User: The target is an ABM domain-containing protein from Acetobacteraceae.

Target sequence: MAGELTVIAEFETTPATYEKFLEACAYDSERSVADESGCHSFTVLSPETEADTVILVEVYTDRAAFEEHLKTPHFGVFAKAVKDLEIKERSVRFLKKRAP

Starting nanobody, numbered sequentially along the chain: EVQLVESGGGVVQPGGSLRLSCAASGFIDFILVMYWYRQAAGIERELIASILFTGFTSYVDSVKGRFTISRDNSENTMYLQMNSLRAEDTGLYYCTAYVSYFRGDVLVSLEEYWGQGTLVTVSS

Backbone model:
């Protein structure tokens, strides 16, 4: 098994901030996959029945690649959006891939 | 000029506790993430703990359950509470910060700062 790292982050918005936060998430997703060789995928999800919730599923080469993501300009822009919109981070989980 | 200053290091017996502080001064716009690293003699610096701007924390396995990183955003100060200290925890402890600088909503720079380090010695 490779040391591949999956990160699942869950965020709570309000009805007023949901769409803007999705835009910020989409930007972070696009820039991460395009600009970071260590970011293999970055998926932005909304639960089918739970409102005001966004889930990010991110896959990196390893923990070092995730730490490099935190040092990127696009993460900086995303982080400012989280602060300005007062988005609540519910959880972040680091997971090891055990099967495809 | 931005400076990070660590404090709180010292000599402690195995099983003891220390609380390290990292105070940031100078023009600080938006701190994205702060880290604690340690460096034992003859070894490369190793990341031991991180705290994101959201308050999310993470640790390397060797310190999980013994060390707690925290941050006081109002004072731009980060802490590392170290409990159940072991001889292998001896080393220089450095804090770092990644700070983003904005002009309005436009990111203009992203800077990495390092402190000078504070020595922790665990011995009987």
């Amino acid at each position: 098994m490779a040391g591949e790292l999956t990160v699942i982050a869950e965020f709570e918005t309000t009805p007023a901030t949901y769409e803007k936060f999705l835009e910020a998430c989409a930007y972070d997703s696009e820039r991460s996959v395009a600009d970071e060789s260590g970011c293999h995928s970055f998926t932005v999800l909304s639960p089918e029945t739970e409102a005001d919730t966004v889930i990010l599923v991110e896959v990196y080469t390893d923990r070092a690649a995730f730490e490099e993501h935190l040092k990127t300009p696009h993460f900086g822009v995303f982080a400012k959006a989280v602060k300005d919109l007062e988005i609540k981070e519910r959880s972040v989980r680091f997971l090891k891939k055990r099967a495809p | 000029e931005v400076q990070l200053v660590e404090s709180g290091g010292g000599v402690v017996q195995p099983g003891g506790s220390l609380r390290l502080s990292c105070a940031a001064s100078g023009f600080i716009d938006f701190i994205l993430v702060m880290y604690w690293y340690r460096q034992a003699a003859g070894i490369e610096r190793e990341l031991i703990a991180s705290i994101l701007f959201t308050g999310f924390t993470s640790y390397v396995d060797s310190v999980k359950g013994r060390f707690t990183i925290s941050r006081d955003n109002s004072e731009n100060t980060m802490y590392l509470q170290m409990n159940s200290l072991r001889a292998e925890d001896t080393g220089l402890y450095y804090c770092t910060a990644y700070v983003s600088y904005f002009r309005g909503d436009v990111l203009v720079s992203l800077e990495e700062y390092w402190g000078q380090g504070t020595l922790v010695t665990v011995s009987s």

All structures and binding outcomes here come from computed models of the interface, not from measurements.

The first candidate is Y98W, in CDR3, where the binder's Tyr98 rests against the target's Lys71. How does it affect the favourability of binding?

Reply: Predicted binding is essentially unaffected, so the starting nanobody remains the working design. Trp98 lies against the same lysine, which suggests that either aromatic ring can cover its long side chain.

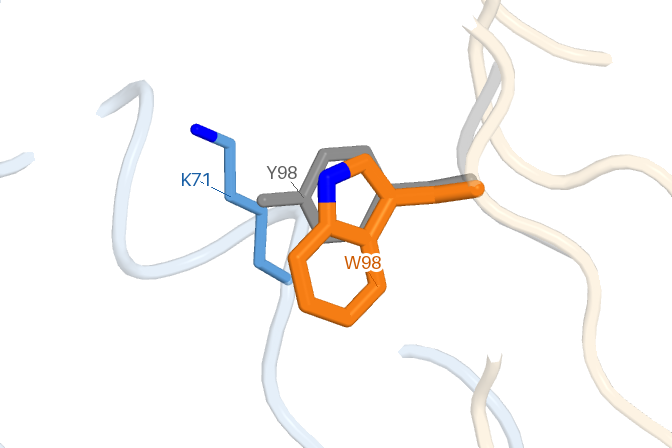
Y98W beside the target's Lys71, with the old side chain in gray, the new one in orange and target residues in blue. Here and below, any dashes link polar atoms that lie close in one sampled model; the text goes by what most predictions agree on, which may be fewer bonds.

User: Imagine a version with L32Y/S50G. Leu32 in CDR1 touches the target's Gly76, and Ser50 in CDR2 grazes its Glu67. How would affinity compare?

Reply: Predicted affinity is lower, and the pair is dropped. Tyr32 spreads over the target's Phe75, Gly76 and Ala79, Gly50 makes no lasting contact, and the binder's Phe53 loses its contact with Phe75. The tyrosine may crowd Phe53, though either swap could be responsible.

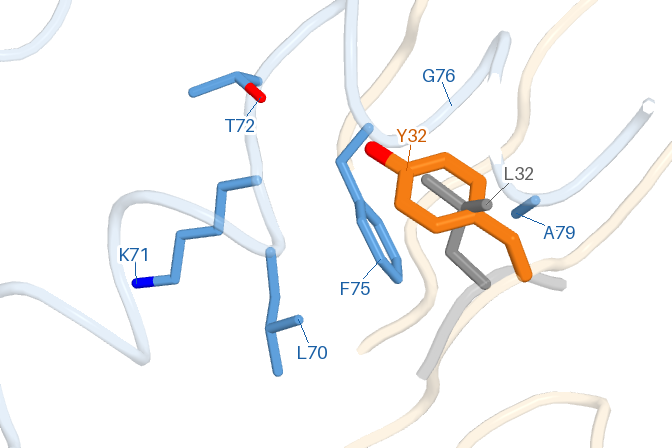
L32Y with target residues including Phe75, Gly76 and Ala79.

User: Leu52 in CDR2 sits against the target's Leu70. Is L52W an improvement or a regression?

Reply: A large predicted regression, so leucine stays. The binder can no longer be placed reliably on the target, leaving no new contacts to interpret. Plausibly the indole is too bulky for the space beside Leu70.

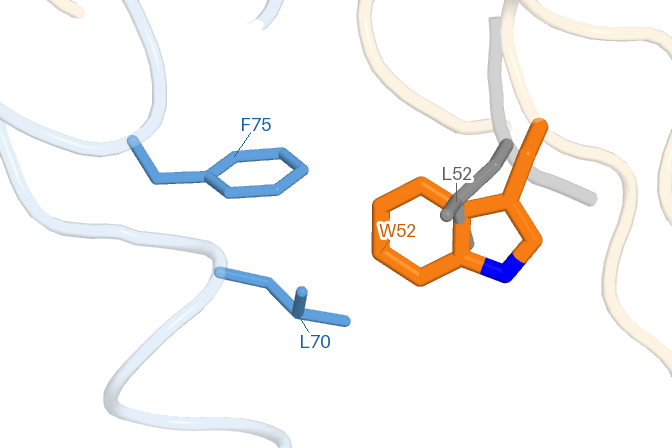
L52W near the target's Leu70 and Phe75.

User: In CDR2, Phe53 covers the target's Phe75, Ala79 and Val82, while Thr54 touches and hydrogen-bonds to its Glu89. What does F53M/T54R do to binding?

Reply: It becomes far less favourable in the prediction, and neither swap is kept. The modelled arrangement is too uncertain to show whether arginine pairs with the glutamate. Losing the aromatic ring, the threonine's hydrogen bond or both could account for the drop.

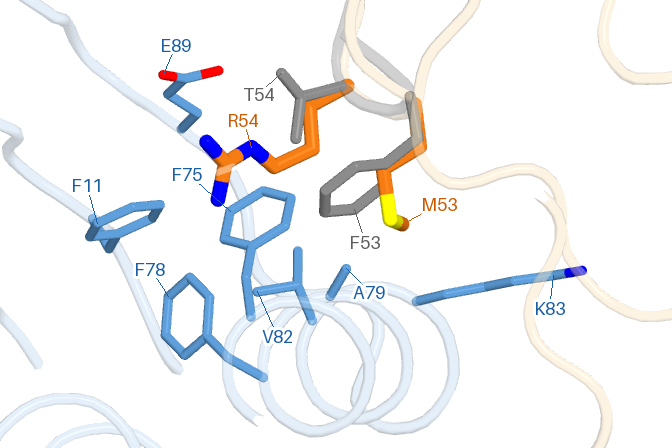
F53M/T54R with target residues including Phe75, Ala79, Val82 and Glu89.

User: Suppose the only difference is Y98D, replacing the binder's tyrosine on the target's Lys71. How would affinity compare?

Reply: It is predicted to be much lower, so Tyr98 stays. No dependable binding geometry emerges, despite the opposite charges. Since tryptophan is tolerated here, a broad surface against the lysine probably matters more than charge pairing.

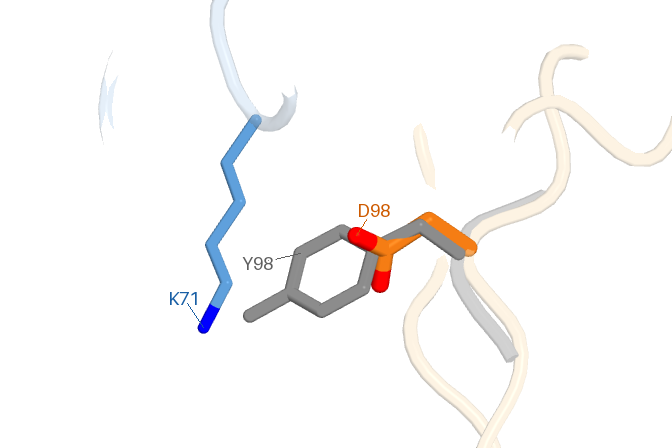
Y98D beside the target's Lys71.

User: Is L52I, at the binder leucine that meets the target's Leu70, a step forward or back?

Reply: A predicted step forward, and L52I enters the working design. Ile52 still touches Leu70, so the contacts alone don't explain the gain. Given the tryptophan result, this looks like a tight hydrophobic site that isoleucine's shape fits better.

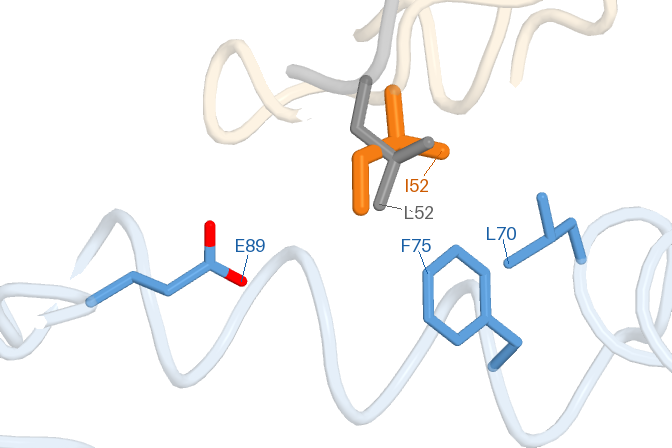
L52I with the target's Leu70, Phe75 and Glu89.

User: Leu110 in CDR3 now lies against the target's Thr72 and Pro73. How does binding respond to L110Y?

Reply: Its computed favourability goes down, and leucine is retained. Tyr110 only brushes the target's Lys71 and Pro73, while the binder's Val33 loses contact with the target's Leu70. The larger ring may fit poorly and shift the binder.

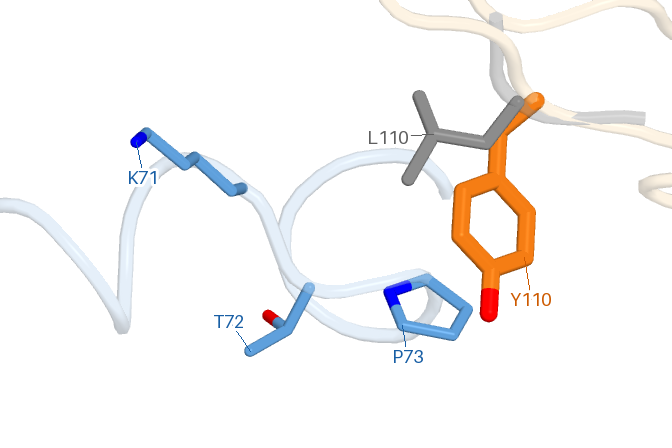
L110Y near the target's Lys71, Thr72 and Pro73.

User: Picture the working design with Y101H/V108E. Neither Tyr101 nor Val108, both in CDR3, touches the target consistently. Would affinity differ?

Reply: It is expected to be lower, so this candidate is set aside. The new residues also lack stable contacts, but the binder's Val33 again comes away from the target's Leu70. An indirect effect on loop shape is possible, from either swap.

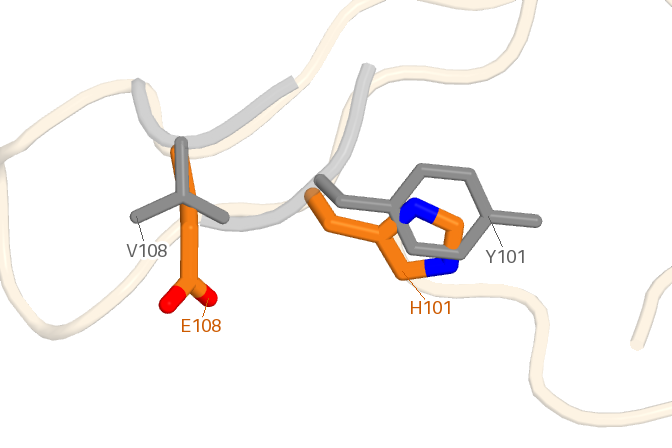
Y101H/V108E, with no target residue close enough to draw.

User: Phe30 in CDR1 contacts the target's Ala79 and Lys83, while Val108 has no regular partner. Is F30I/V108E an improvement or a regression?

Reply: A predicted improvement, and both swaps join L52I in the working design. Ile30 lies against the target's Lys80 and Lys83, and Glu108 remains without a partner. Elsewhere, the binder's Ile52, Phe53 and Phe102 gain contacts with the target's Phe66, Phe78 and Gly76, respectively. A smaller residue at 30 may let the loops settle closer, but neither swap is tested alone.

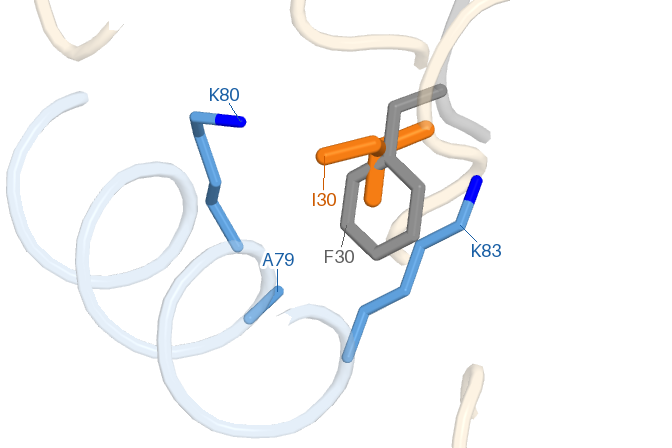
F30I with the target's Ala79, Lys80 and Lys83.

User: Ser58 in CDR2 hydrogen-bonds to the target's Arg63. How does S58N affect binding?

Reply: Its predicted favourability is about the same, and serine stays. Asn58 only skims the arginine, so that hydrogen bond probably contributes little, as is common where water can compete.

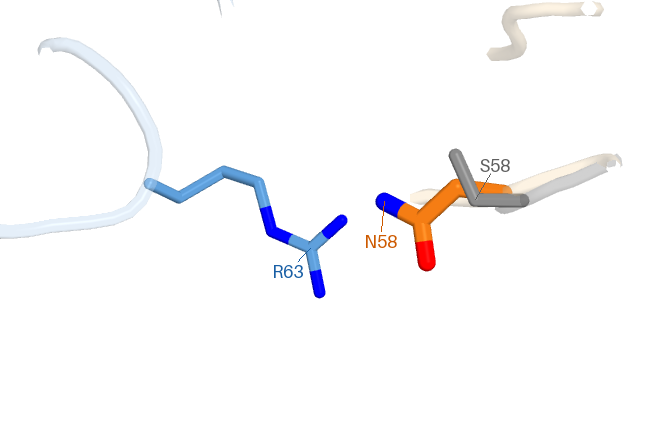
S58N beside the target's Arg63.

User: Imagine Y98W on this working design, where Tyr98 still leans on the target's Lys71. How would affinity compare?

Reply: Modelled affinity is comparable, and the swap is not adopted. Trp98 keeps the lysine contact, again suggesting that either large aromatic serves.

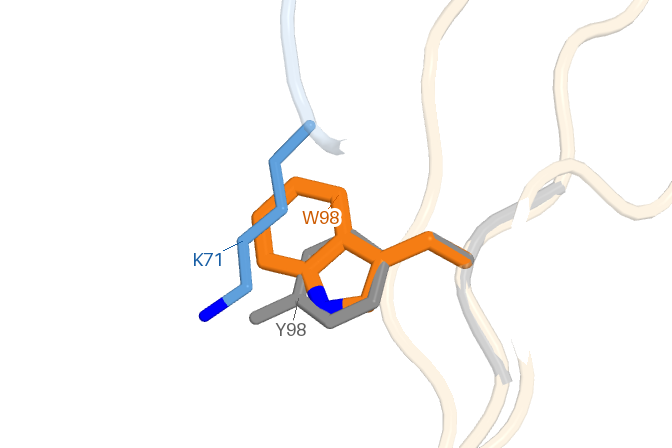
Y98W next to the target's Lys71.

User: The binder's Thr54 hydrogen-bonds to the target's Glu89, and Leu110 touches the target's Thr72. Is T54Y/L110I better or worse?

Reply: Worse in the prediction, so both are left out. Tyr54 reaches the target's Phe11, Glu89 and Val92 but lacks the hydrogen bond, while Ile110 touches its Thr72 and Pro73. The wider contact may not repay the lost bond, although the swaps' effects can't be separated.

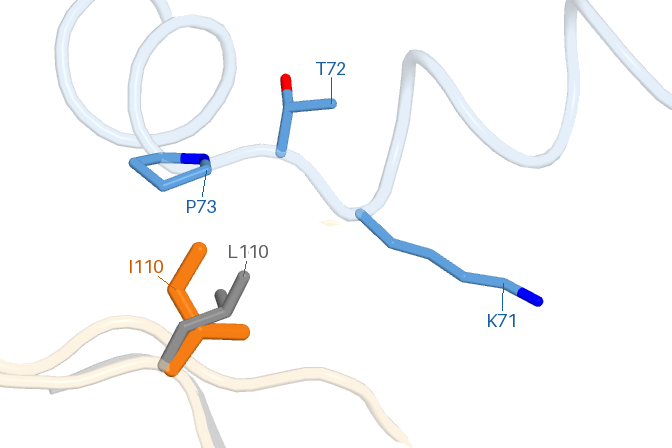
L110I with the target's Lys71, Thr72 and Pro73.

User: The binder's Leu32 now covers the target's Phe75 and Gly76. What does L32I do to binding?

Reply: It is computed to be less favourable, and Leu32 stays. Ile32 holds on to Phe75 but loses Gly76. Branching closer to the backbone may keep it from filling the shallow spot that glycine leaves on the helix.

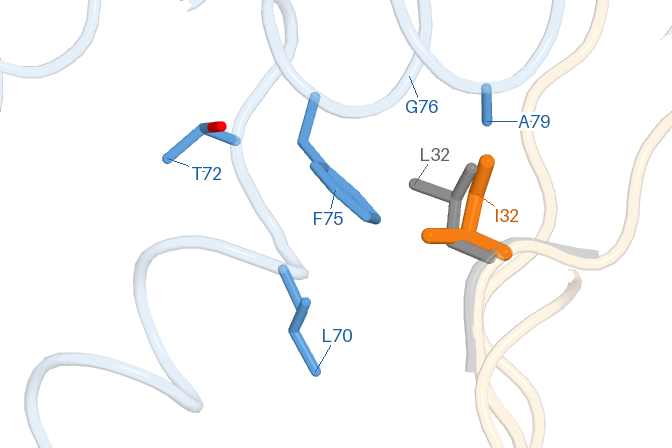
L32I with target residues including Phe75 and Gly76.

User: Consider S100Y/L110Y in CDR3. Ser100 just reaches the target's Gly76, and Leu110 rests on its Thr72. Where would affinity stand?

Reply: Far lower, by prediction, so the working design is unchanged. Tyr100 hydrogen-bonds to the backbone of the target's Thr72 and covers Gly76, while Tyr110 meets its Pro73. The binder's Leu32 trades the target's Phe75 for Ala79, and Ile52 and Phe53 lose the target's Phe66 and Phe78. The added bulk may pry the hydrophobic centre apart. L110Y alone is unfavourable in an earlier candidate, but its share here is unknown.

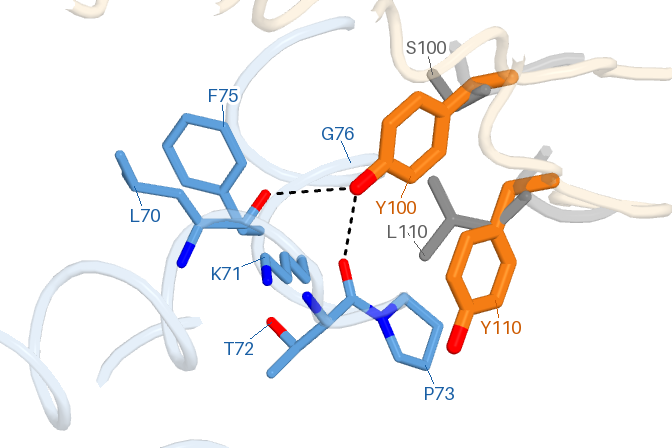
S100Y/L110Y with target residues including Thr72, Pro73 and Gly76.

User: The binder's Phe53 nestles among the target's Phe75, Phe78, Ala79 and Val82. Is F53L an improvement or a regression?

Reply: A large regression in predicted binding, so phenylalanine stays. Leu53 keeps Ala79 and Val82 but loses the target's phenylalanines, and the binder's Ile52 parts from the target's Phe66. Hydrophobicity alone seems insufficient without the ring's reach and flat face.

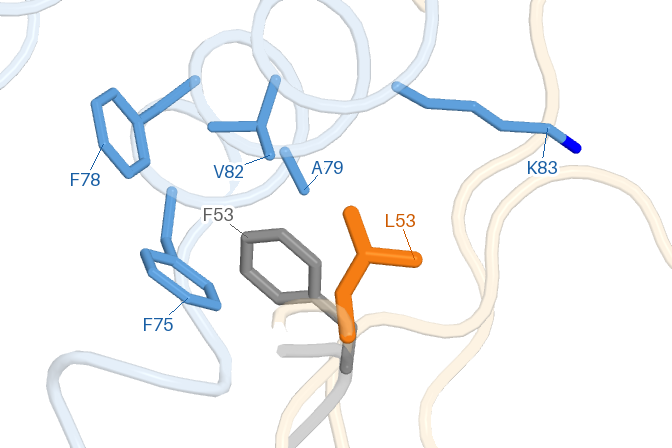
F53L with target residues including Phe75, Phe78, Ala79 and Val82.

User: Tyr35 in CDR1 hydrogen-bonds to the target's Glu67 and lies against both it and Lys71. Leu107 in CDR3 touches the target's Pro73. How does Y35F/L107Y affect binding?

Reply: The prediction is roughly unchanged, and neither swap is carried forward. Phe35 retains only Lys71, and Tyr107 stays on Pro73. The hydroxyl at 35 appears dispensable, unless the other swap compensates for it.

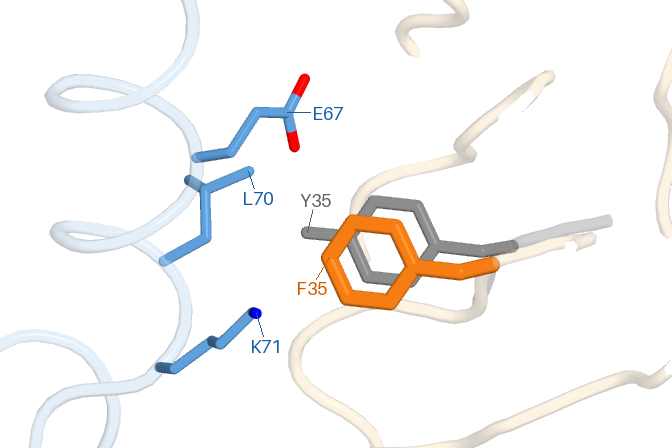
Y35F with the target's Glu67, Leu70 and Lys71.

User: Imagine L32W/Y35N, replacing the binder's leucine on the target's Phe75 and Gly76 and its tyrosine on Glu67 and Lys71. How would affinity compare?

Reply: Expected affinity is much lower, and the pair is discarded. The complex is too uncertain for contacts to be read. Crowding at 32 would fit the earlier tyrosine candidate, but losing the ring at 35 may also matter.

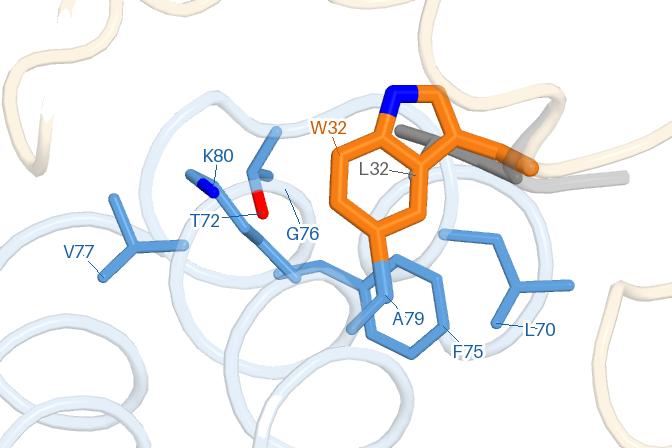
L32W with target residues including Phe75, Gly76 and Ala79.

User: Is Y35H alone, at that same tyrosine bonded to the target's Glu67 and resting on Lys71, a gain or a loss?

Reply: Neither, as it is predicted to perform on par, and Tyr35 stays. His35 keeps the hydrogen bond but not the packing. The binder's Ser50 and Tyr98 gain hydrogen bonds to the target's Glu67 and Lys71 backbone, respectively, while Ser58 loses its bond to the target's Arg63. These changes may cancel out.

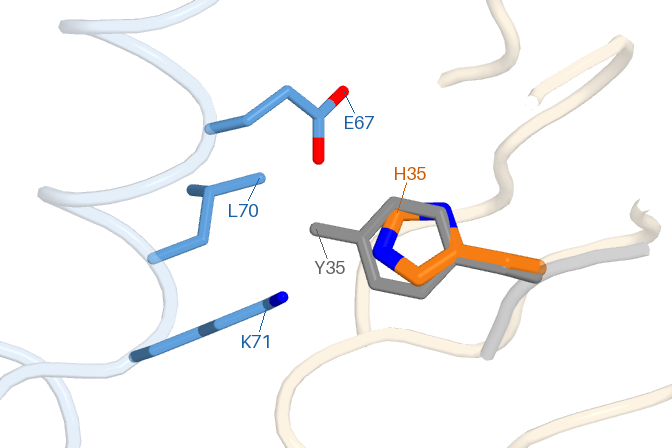
Y35H with the target's Glu67, Leu70 and Lys71.

User: Asp105 in CDR3 sits near another negative charge, the target's Asp84. How does D105P affect the favourability of binding?

Reply: It is essentially unaffected in the model, so Asp105 remains. Pro105 removes the like-charge pairing and lightly touches the target's Lys80. The repulsion may be weak, or proline's rigidity may offset the relief.

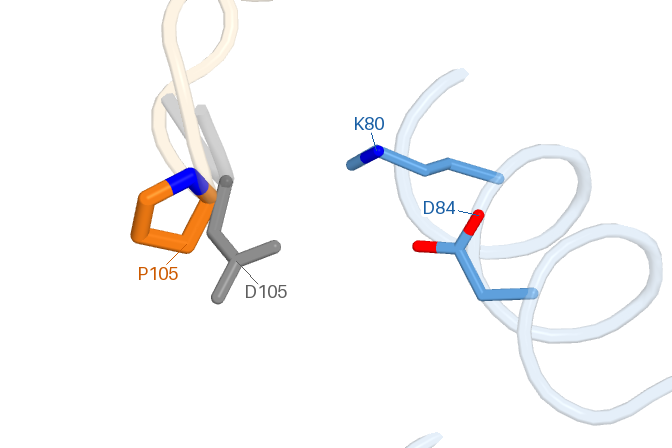
D105P near the target's Lys80 and Asp84.

User: Which design comes out best overall?

Reply: The one carrying F30I/L52I/V108E, which is predicted to bind far better than the starting nanobody and has a confidently modelled interface.

Its sequence: EVQLVESGGGVVQPGGSLRLSCAASGFIDIILVMYWYRQAAGIERELIASIIFTGFTSYVDSVKGRFTISRDNSENTMYLQMNSLRAEDTGLYYCTAYVSYFRGDVLESLEEYWGQGTLVTVSS

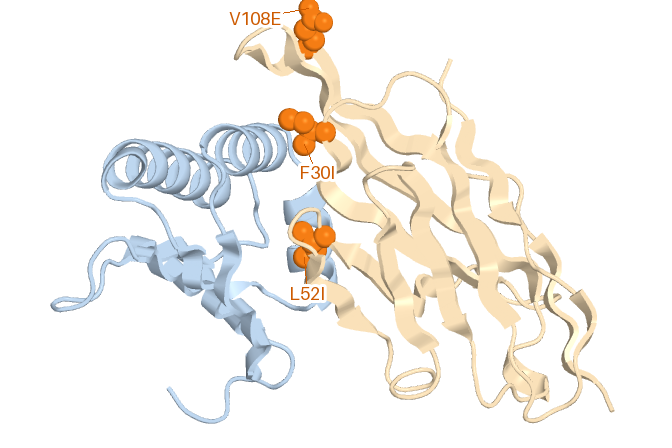
The whole complex, with the target in pale blue, the binder in pale orange and the F30I/L52I/V108E side chains as orange spheres.

User: What does this target want from a binder?

Reply: The predictions favour a closely fitted hydrophobic centre against the target's helices. That means an aromatic Phe53 on the target's Phe75, Phe78, Ala79 and Val82, a compact Ile52 on its Phe66 and Leu70, and Leu32 on its Phe75 and Gly76. Ile30, against the target's Lys80 and Lys83, is favoured in combination with Glu108.

Around that centre, they favour a large aromatic at binder position 98 over the target's Lys71 and leucine at 110 by its Thr72. Thr54, bonded to the target's Glu89, is best retained, though it is only changed alongside other swaps. Position 35 accepts tyrosine or histidine, and phenylalanine when paired with L107Y. The binder's Phe56 covers the target's strand residues Val92 and Phe94, but its importance is untested.

The predictions argue against tryptophan at 52, tyrosine at 110, leucine at 53, aspartate at 98 and isoleucine at 32, and less directly against large rings at 32. Candidates that add contacts at the edge while loosening the hydrophobic centre fare worse.